# Mutating a helical minibinder against a cyanobacterial PIN domain protein

The target was a PIN domain-containing protein from Cyanophyceae. Its binding site was a largely helical surface with adjoining loops, where several leucines and a valine lay among charged and polar residues.

Target sequence: MTLWILDTDMVSLLLRRHPVVSQRVLENGADVAISIITVQEIFNGWVVRINQAKSVEELVMLYSQLHKAILLCKRVPVLNFEETASQQLTALFQDCPSLTKQRLQKDMRIAAIALSRKATIVTRNYRDFSQVPKLVIEDWTR

Starting binder, 72 residues: DEFRELQRLMREIFRERAERGDRPAFERLRRQFERLFFLFLFSDDFDSPEFKRKFRRVRKAAERIYEESKRR

The predicted pose of the binder on its target:
């Protein structure tokens, strides 16, 4: 039984009802999850935008997006970063030191969760994730 | 819970569609399930009597289609 972990970009597309991503999530929804790293990124993104809002009118839309993200977290499994993922990440950095770059750190945490769960990462960022040995990658926009 | 059970049933129905191609009954069920699914994901109203009525209707249609496909 395959477990699919959507990266942050895929979750953003789902929240906007991208037709192909929505169809794939509809078809495989019993086996779709998101990581705690994606929750971190989505919430931080909306918190930053809310703090930078330039008009009161904007606040209605911005808070509704944060609220929508909260609803999604209640209804889709959220995978925690646990000891098994920590061990995978440590081994990954030892085997592939170039992946310790700061810009890759969150993506490598997601990859470590996927490795620990033997799950497939769903992403458009094949370039970065393909550098992780043994990681299975799909792109649900194609 | 009951929604995850429906998701599993729909997964099996979608696999059957992939093997046998599209049928109008699959497309109608897919559209109904899609509406229900996005209400579930993005609405506070998932406990409402209206949602529960839609859920039961979709589940019944899915069960019927699944049982028909098993007989072939």

All structures and binding outcomes here were computed, and none was measured.

In the starting model, the binder's first helix ran along target residues Leu26 to Asp31. Its second helix laid a row of mostly hydrophobic side chains across the site, and the following loop reached target Arg75. Each step was made from the best design so far, called the reference, and compared with it.

## Step 1: Phe40→Tyr

Phe40→Tyr, in the binder's second helix, improved predicted binding. Both residues rested against target Arg75 and made a backbone hydrogen bond to it. A ring with a hydroxyl may suit that charged neighbor better, although no new contact appeared to explain the gain. Tyr40 was carried forward.

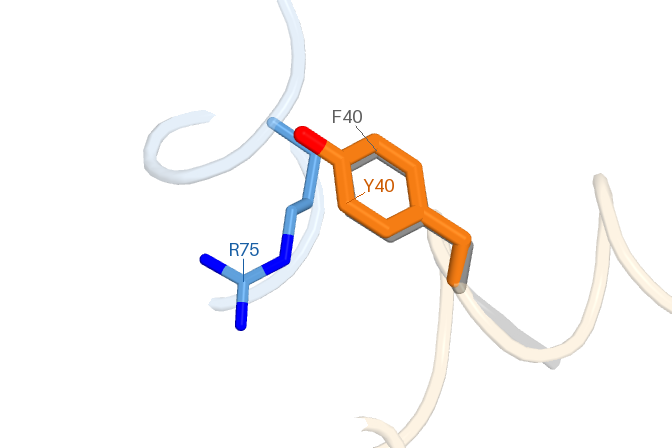
Binder Phe40→Tyr beside target Arg75, with the old side chain in gray, the new one in orange and the target in blue. Only one of the repeated predictions is pictured each time, with dashes for its possible hydrogen bonds; the text counts only contacts that most of the models share.

## Step 2: Asp44→Glu

In the loop after the second helix, Asp44→Glu left predicted binding essentially unchanged. The aspartate had only grazed target His67, Leu71 and Lys74, whereas the longer glutamate lay against His67 and hydrogen-bonded to it. Meanwhile binder Phe42 lost contact with target Leu72, which may have offset that gain. The reference kept Asp44.

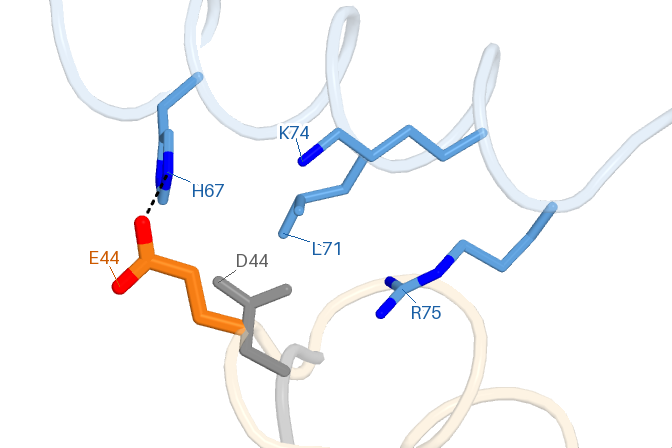
Binder Asp44→Glu with target His67, Leu71, Lys74 and Arg75.

## Step 3: Phe46→Val

Phe46→Val, in the same loop, came out ahead in the prediction. Valine touched target Arg75 as phenylalanine had, while binder Leu41 and Phe42 lost their contacts with target Leu72. These changes did not explain the improvement, but a large ring seemed unnecessary here. Val46 joined Tyr40 in the reference.

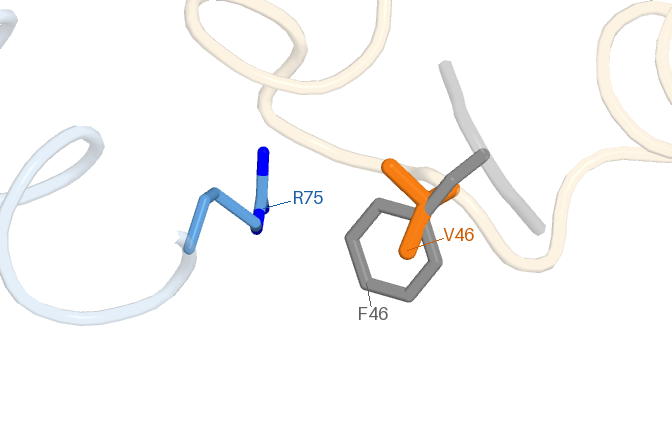
Binder Phe46→Val next to target Arg75.

## Step 4: Gln7→Tyr

The calculation strongly disfavored Gln7→Tyr in the first helix. Glutamine had sat against target Ala30. Tyrosine contacted target Leu26, Gly29 and Ala30 and hydrogen-bonded to the backbone of Val25, Leu26 and Gly29. The added contacts gave no hint of the loss; possibly, fitting a rigid ring against this loop disturbed the seating of the helix. Gln7 stayed.

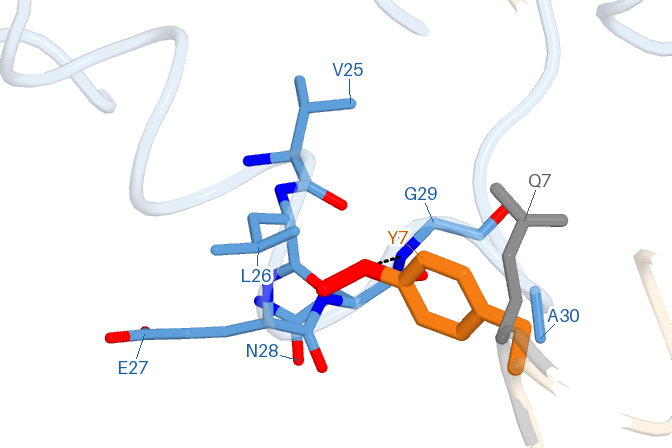
Binder Gln7→Tyr with the target stretch from Val25 to Ala30.

## Step 5: Phe14→Lys

Phe14→Lys, further along the first helix, was predicted to weaken binding greatly. The ring had covered target Leu26 and Glu27. Lysine formed a salt bridge with Glu27 but gave up Leu26, and binder Phe38 also lost target Leu14. A surface ion pair, which competes with water, was probably a poor exchange for that hydrophobic contact. The mutation was dropped.

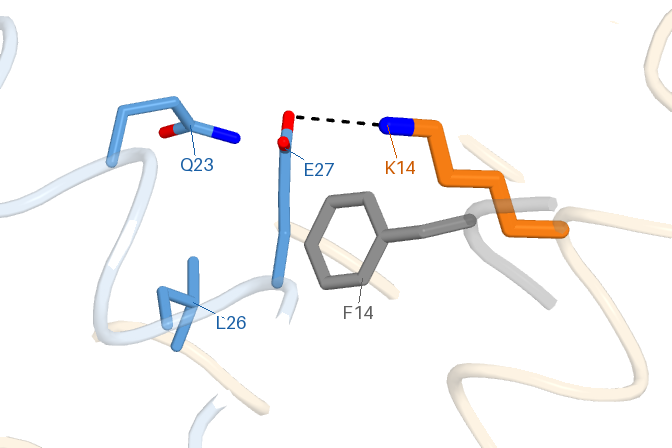
Binder Phe14→Lys with target Gln23, Leu26 and Glu27.

## Step 6: Arg15→Phe

Predicted binding was sharply reduced by Arg15→Phe in the first helix. Arginine had only brushed target Asp31, and phenylalanine found no lasting contact. So small a change hardly accounted for the result, though the arginine may have offered longer-range attraction to this acidic part of the target. Arg15 was retained.

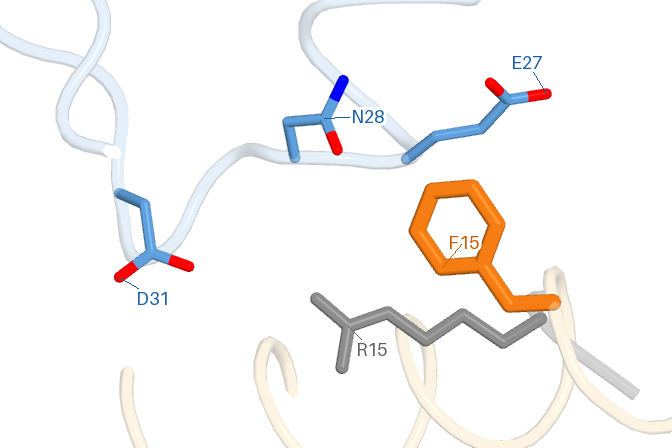
Binder Arg15→Phe with target Glu27, Asn28 and Asp31.

## Step 7: Arg15→Tyr

At the same position, Arg15→Tyr came out behind the reference in the prediction. A marginal contact with target Asp31 gave way to a marginal one with Asn28. Both aromatic replacements removed a positive charge without gaining a firm contact, and tyrosine's more polar ring may explain its milder penalty. The reference again kept arginine.

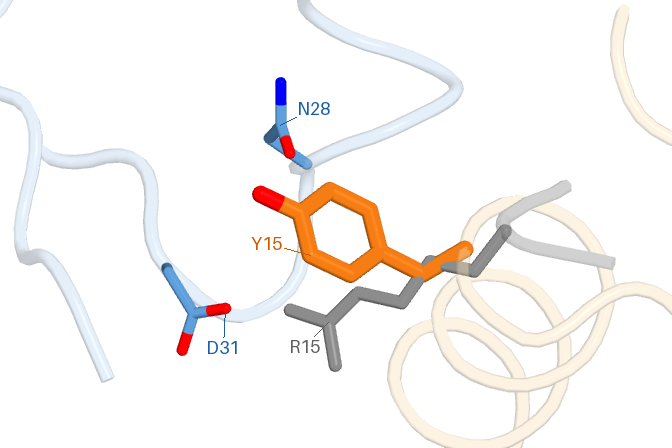
Binder Arg15→Tyr with target Asn28 and Asp31.

## Step 8: Arg11→Asp

The first-helix charge reversal Arg11→Asp reduced predicted binding. Arginine had formed a salt bridge with target Asp31. Aspartate touched target Asn28 and hydrogen-bonded to the backbone of Ala30, but it placed a negative charge near Asp31, making repulsion a likely cause. Elsewhere, binder Leu41 and Phe42 regained target Leu72, while binder Phe38 lost target Leu14. The mutation was not kept.

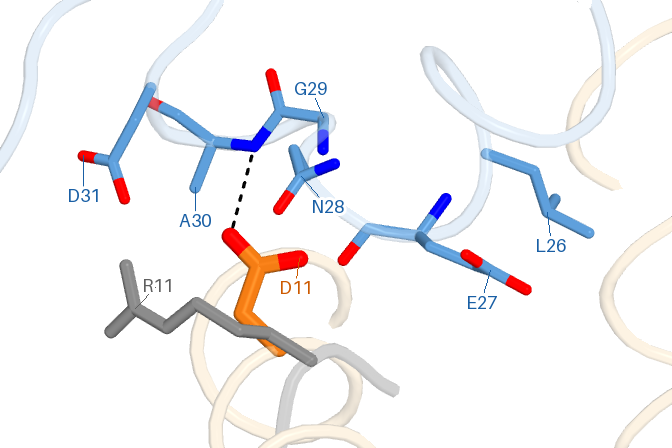
Binder Arg11→Asp with target residues Leu26 to Asp31.

## Step 9: Phe38→Glu, Tyr40→Gln and Asp44→Asn

Together, Phe38→Glu and Tyr40→Gln in the second helix and Asp44→Asn in the loop were heavily disfavored by the calculation. The binder could no longer be placed reliably, so the new contacts were unknown. In the reference, Phe38 had nestled among target Leu14, Arg17 and Ser22, Tyr40 had leaned on target Arg75, and Asp44 had been peripheral. Losing both rings was a plausible cause, but no single mutation could be blamed. All three were discarded.

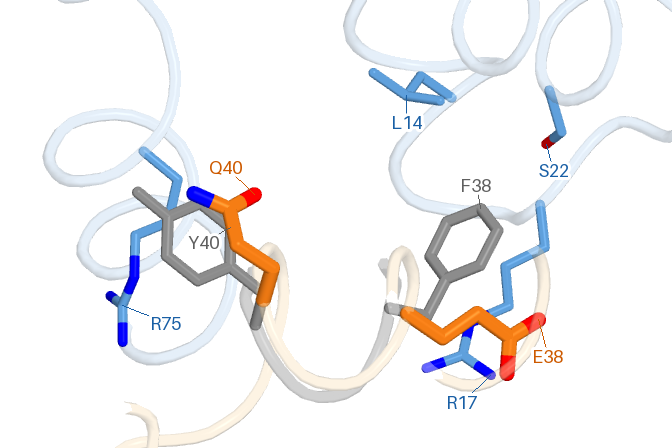
Binder Phe38→Glu and Tyr40→Gln with target Leu14, Arg17, Ser22 and Arg75.

## Step 10: Arg11→Ser, Ser43→Thr and Asp44→Glu

Arg11→Ser in the first helix, combined with Ser43→Thr and Asp44→Glu in the loop, was predicted to strengthen binding. Ser11 replaced the salt bridge to target Asp31 with a hydrogen bond to the backbone of target Glu27, avoiding the like-charge pairing of step 8. Thr43 preserved the backbone hydrogen bond to target Arg75, Glu44 settled against target His67, and binder Leu41 regained target Leu72.

Glu44 alone had made no clear difference in an earlier reference, and the other two were not isolated, so the credit belonged to the set. All three entered the reference.

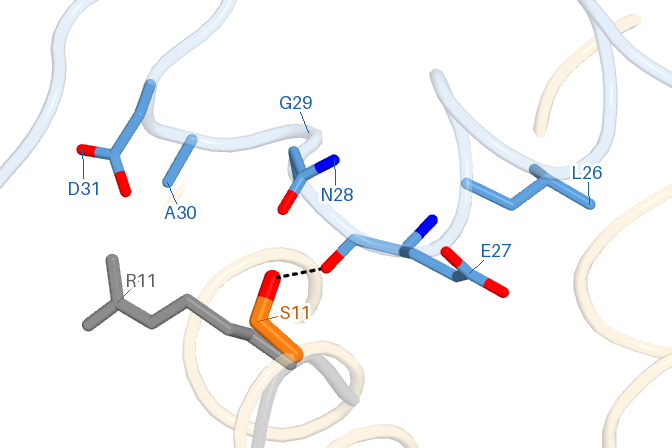
Binder Arg11→Ser with target residues Leu26 to Asp31.

## Step 11: Arg8→Ala, Phe37→Glu and Phe38→Pro

Arg8→Ala in the first helix, with Phe37→Glu and Phe38→Pro in the second, came out far behind in the prediction. No dependable bound arrangement emerged. Arg8 had contacted target Ala30, Phe37 had covered target Val25 and Leu26, and Phe38 had met target Leu14, Arg17 and Ser22. A charge suits a hydrophobic patch poorly, and proline tends to break helices, so either could have contributed. None was adopted.

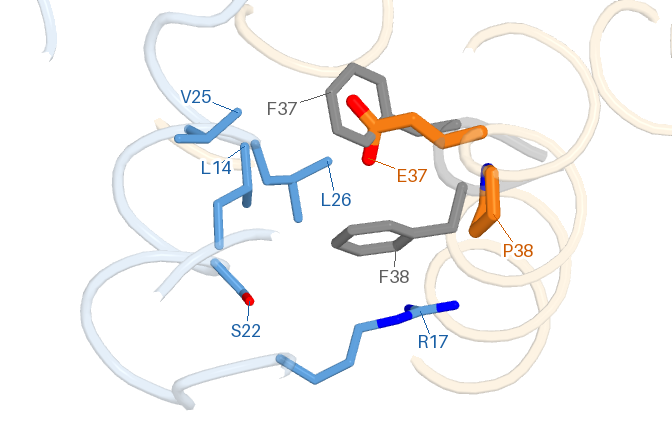
Binder Phe37→Glu and Phe38→Pro with target Leu14, Arg17, Ser22, Val25 and Leu26.

## Step 12: Glu34→Asp

Glu34→Asp, in the second helix, was disfavored by the calculation. Aspartate kept the contact with target Leu26 and added a salt bridge to target Arg17, so the contacts did not explain the loss. Aspartate's lower helix propensity was one possible reason. Glu34 remained.

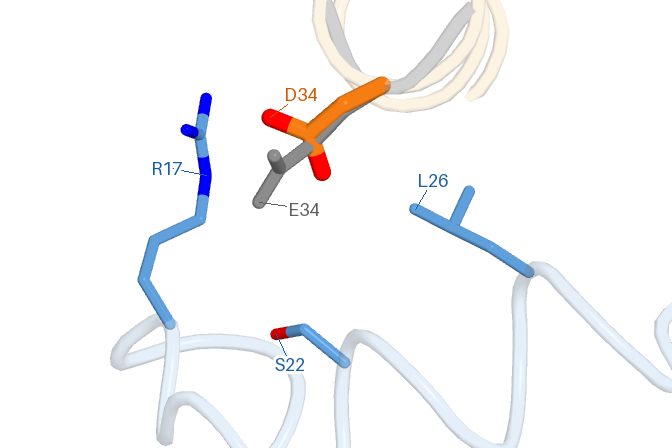
Binder Glu34→Asp with target Arg17, Ser22 and Leu26.

## Step 13: Gln7→Met, Ser11→Arg and Ile13→Val

The first-helix mutations Gln7→Met, Ser11→Arg and Ile13→Val came out about level with the reference in the prediction. Methionine touched target Gly29 and Ala30 as glutamine had, and neither residue at position 13 engaged the target steadily. Arg11 traded the backbone hydrogen bond to target Glu27 for its former salt bridge with Asp31. This suggested that either serine or arginine could serve there, although opposing effects might have cancelled. The reference stood.

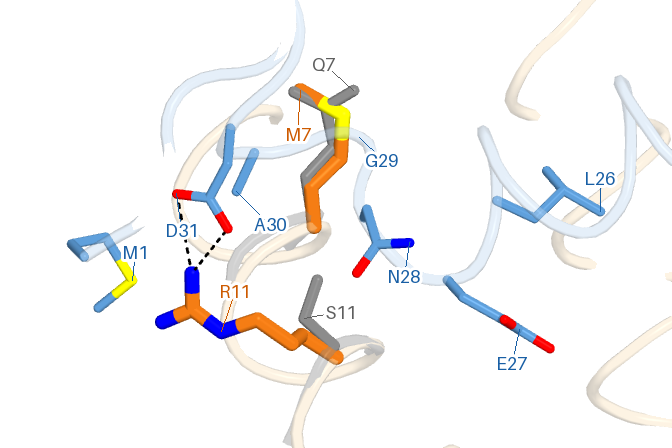
Binder Ser11→Arg and Gln7→Met with target Met1 and Leu26 to Asp31.

## Step 14: Arg30→Ala

Predicted binding was about the same after Arg30→Ala in the second helix. Arginine had only skimmed target Gln23, and alanine made no persistent contact, consistent with a position that contributed little. The mutation was not carried forward.

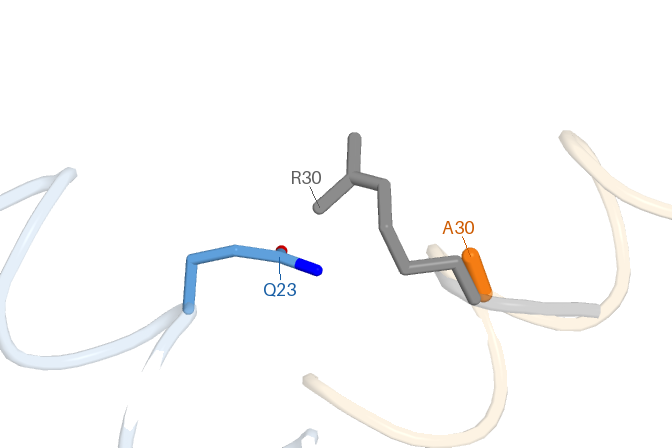
Binder Arg30→Ala with target Gln23.

## Step 15: Val46→Gln

The loop mutation Val46→Gln was predicted to weaken binding. In this reference valine made only glancing contact with target Arg75, as did glutamine, and binder Leu41 gained a backbone hydrogen bond to Arg75. The contacts left the decline unexplained; perhaps compact valine supported the loop's shape better than either glutamine or phenylalanine. Val46 stayed.

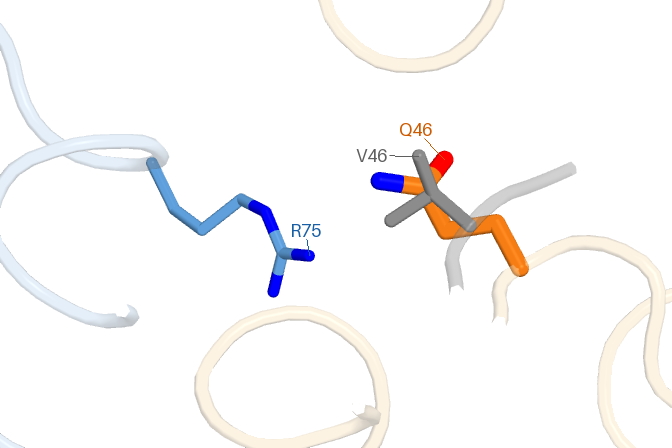
Binder Val46→Gln with target Arg75.

## Step 16: Arg17→Gln, Tyr40→Asp and Phe42→Trp

Arg17→Gln in the binder's first helix, with Tyr40→Asp and Phe42→Trp in the second, greatly reduced predicted binding. The binder's placement became too uncertain to assign contacts. Previously, binder Arg17 had scarcely reached target Gln23, Tyr40 had lain against target Arg75, and Phe42 had contacted target Leu15 and Lys68. Removing one ring and enlarging another may have spoiled the fit, but the effects could not be separated. The set was rejected.

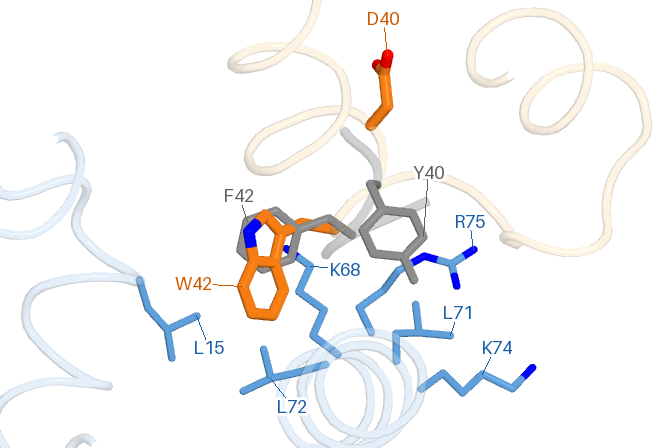
Binder Phe42→Trp and Tyr40→Asp with target Leu15, Lys68, Leu71, Leu72, Lys74 and Arg75.

## The final design

The best design was the one from step 10, carrying Arg11→Ser, Phe40→Tyr, Ser43→Thr, Asp44→Glu and Phe46→Val. Its predicted binding was greatly improved over the start, and its interface was modelled with confidence.

Final binder sequence: DEFRELQRLMSEIFRERAERGDRPAFERLRRQFERLFFLYLFTEDVDSPEFKRKFRRVRKAAERIYEESKRR

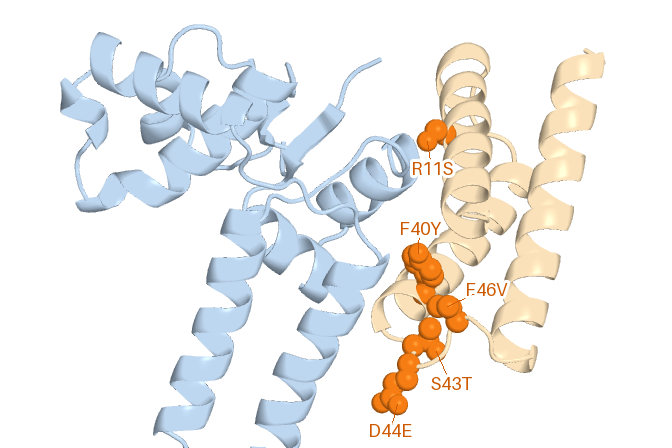
The final complex, with the target in pale blue, the binder in pale orange and the side chains that differ from the start as orange spheres.

## What this target wanted from a binder

The predictions favored a hydrophobic, largely aromatic binding face. Binder Phe14, Phe33 and Phe37 gathered around target Leu26, while binder Phe38, Leu41 and Phe42 met target Leu14, Leu72 and Leu15, respectively. Near target Arg75, the calculation preferred tyrosine at binder position 40 and valine at 46, with backbone hydrogen bonds from positions 40 and 43. Binder Thr43 and Glu44 were favored only as a set with Ser11.

Along the target's Leu26 to Asp31 stretch, the predictions accepted a flexible glutamine or methionine at binder position 7 and serine or arginine at 11. They preferred arginine at 15 and glutamate at 34.

The changes to avoid, by these calculations, were tyrosine at 7, aromatic rings at 15, aspartate at 11 or 34, lysine at 14, glutamine at 46, and combinations that stripped rings from the second helix. Several disfavored mutants gained a hydrogen bond or salt bridge, so a new polar contact alone was a poor guide to predicted binding.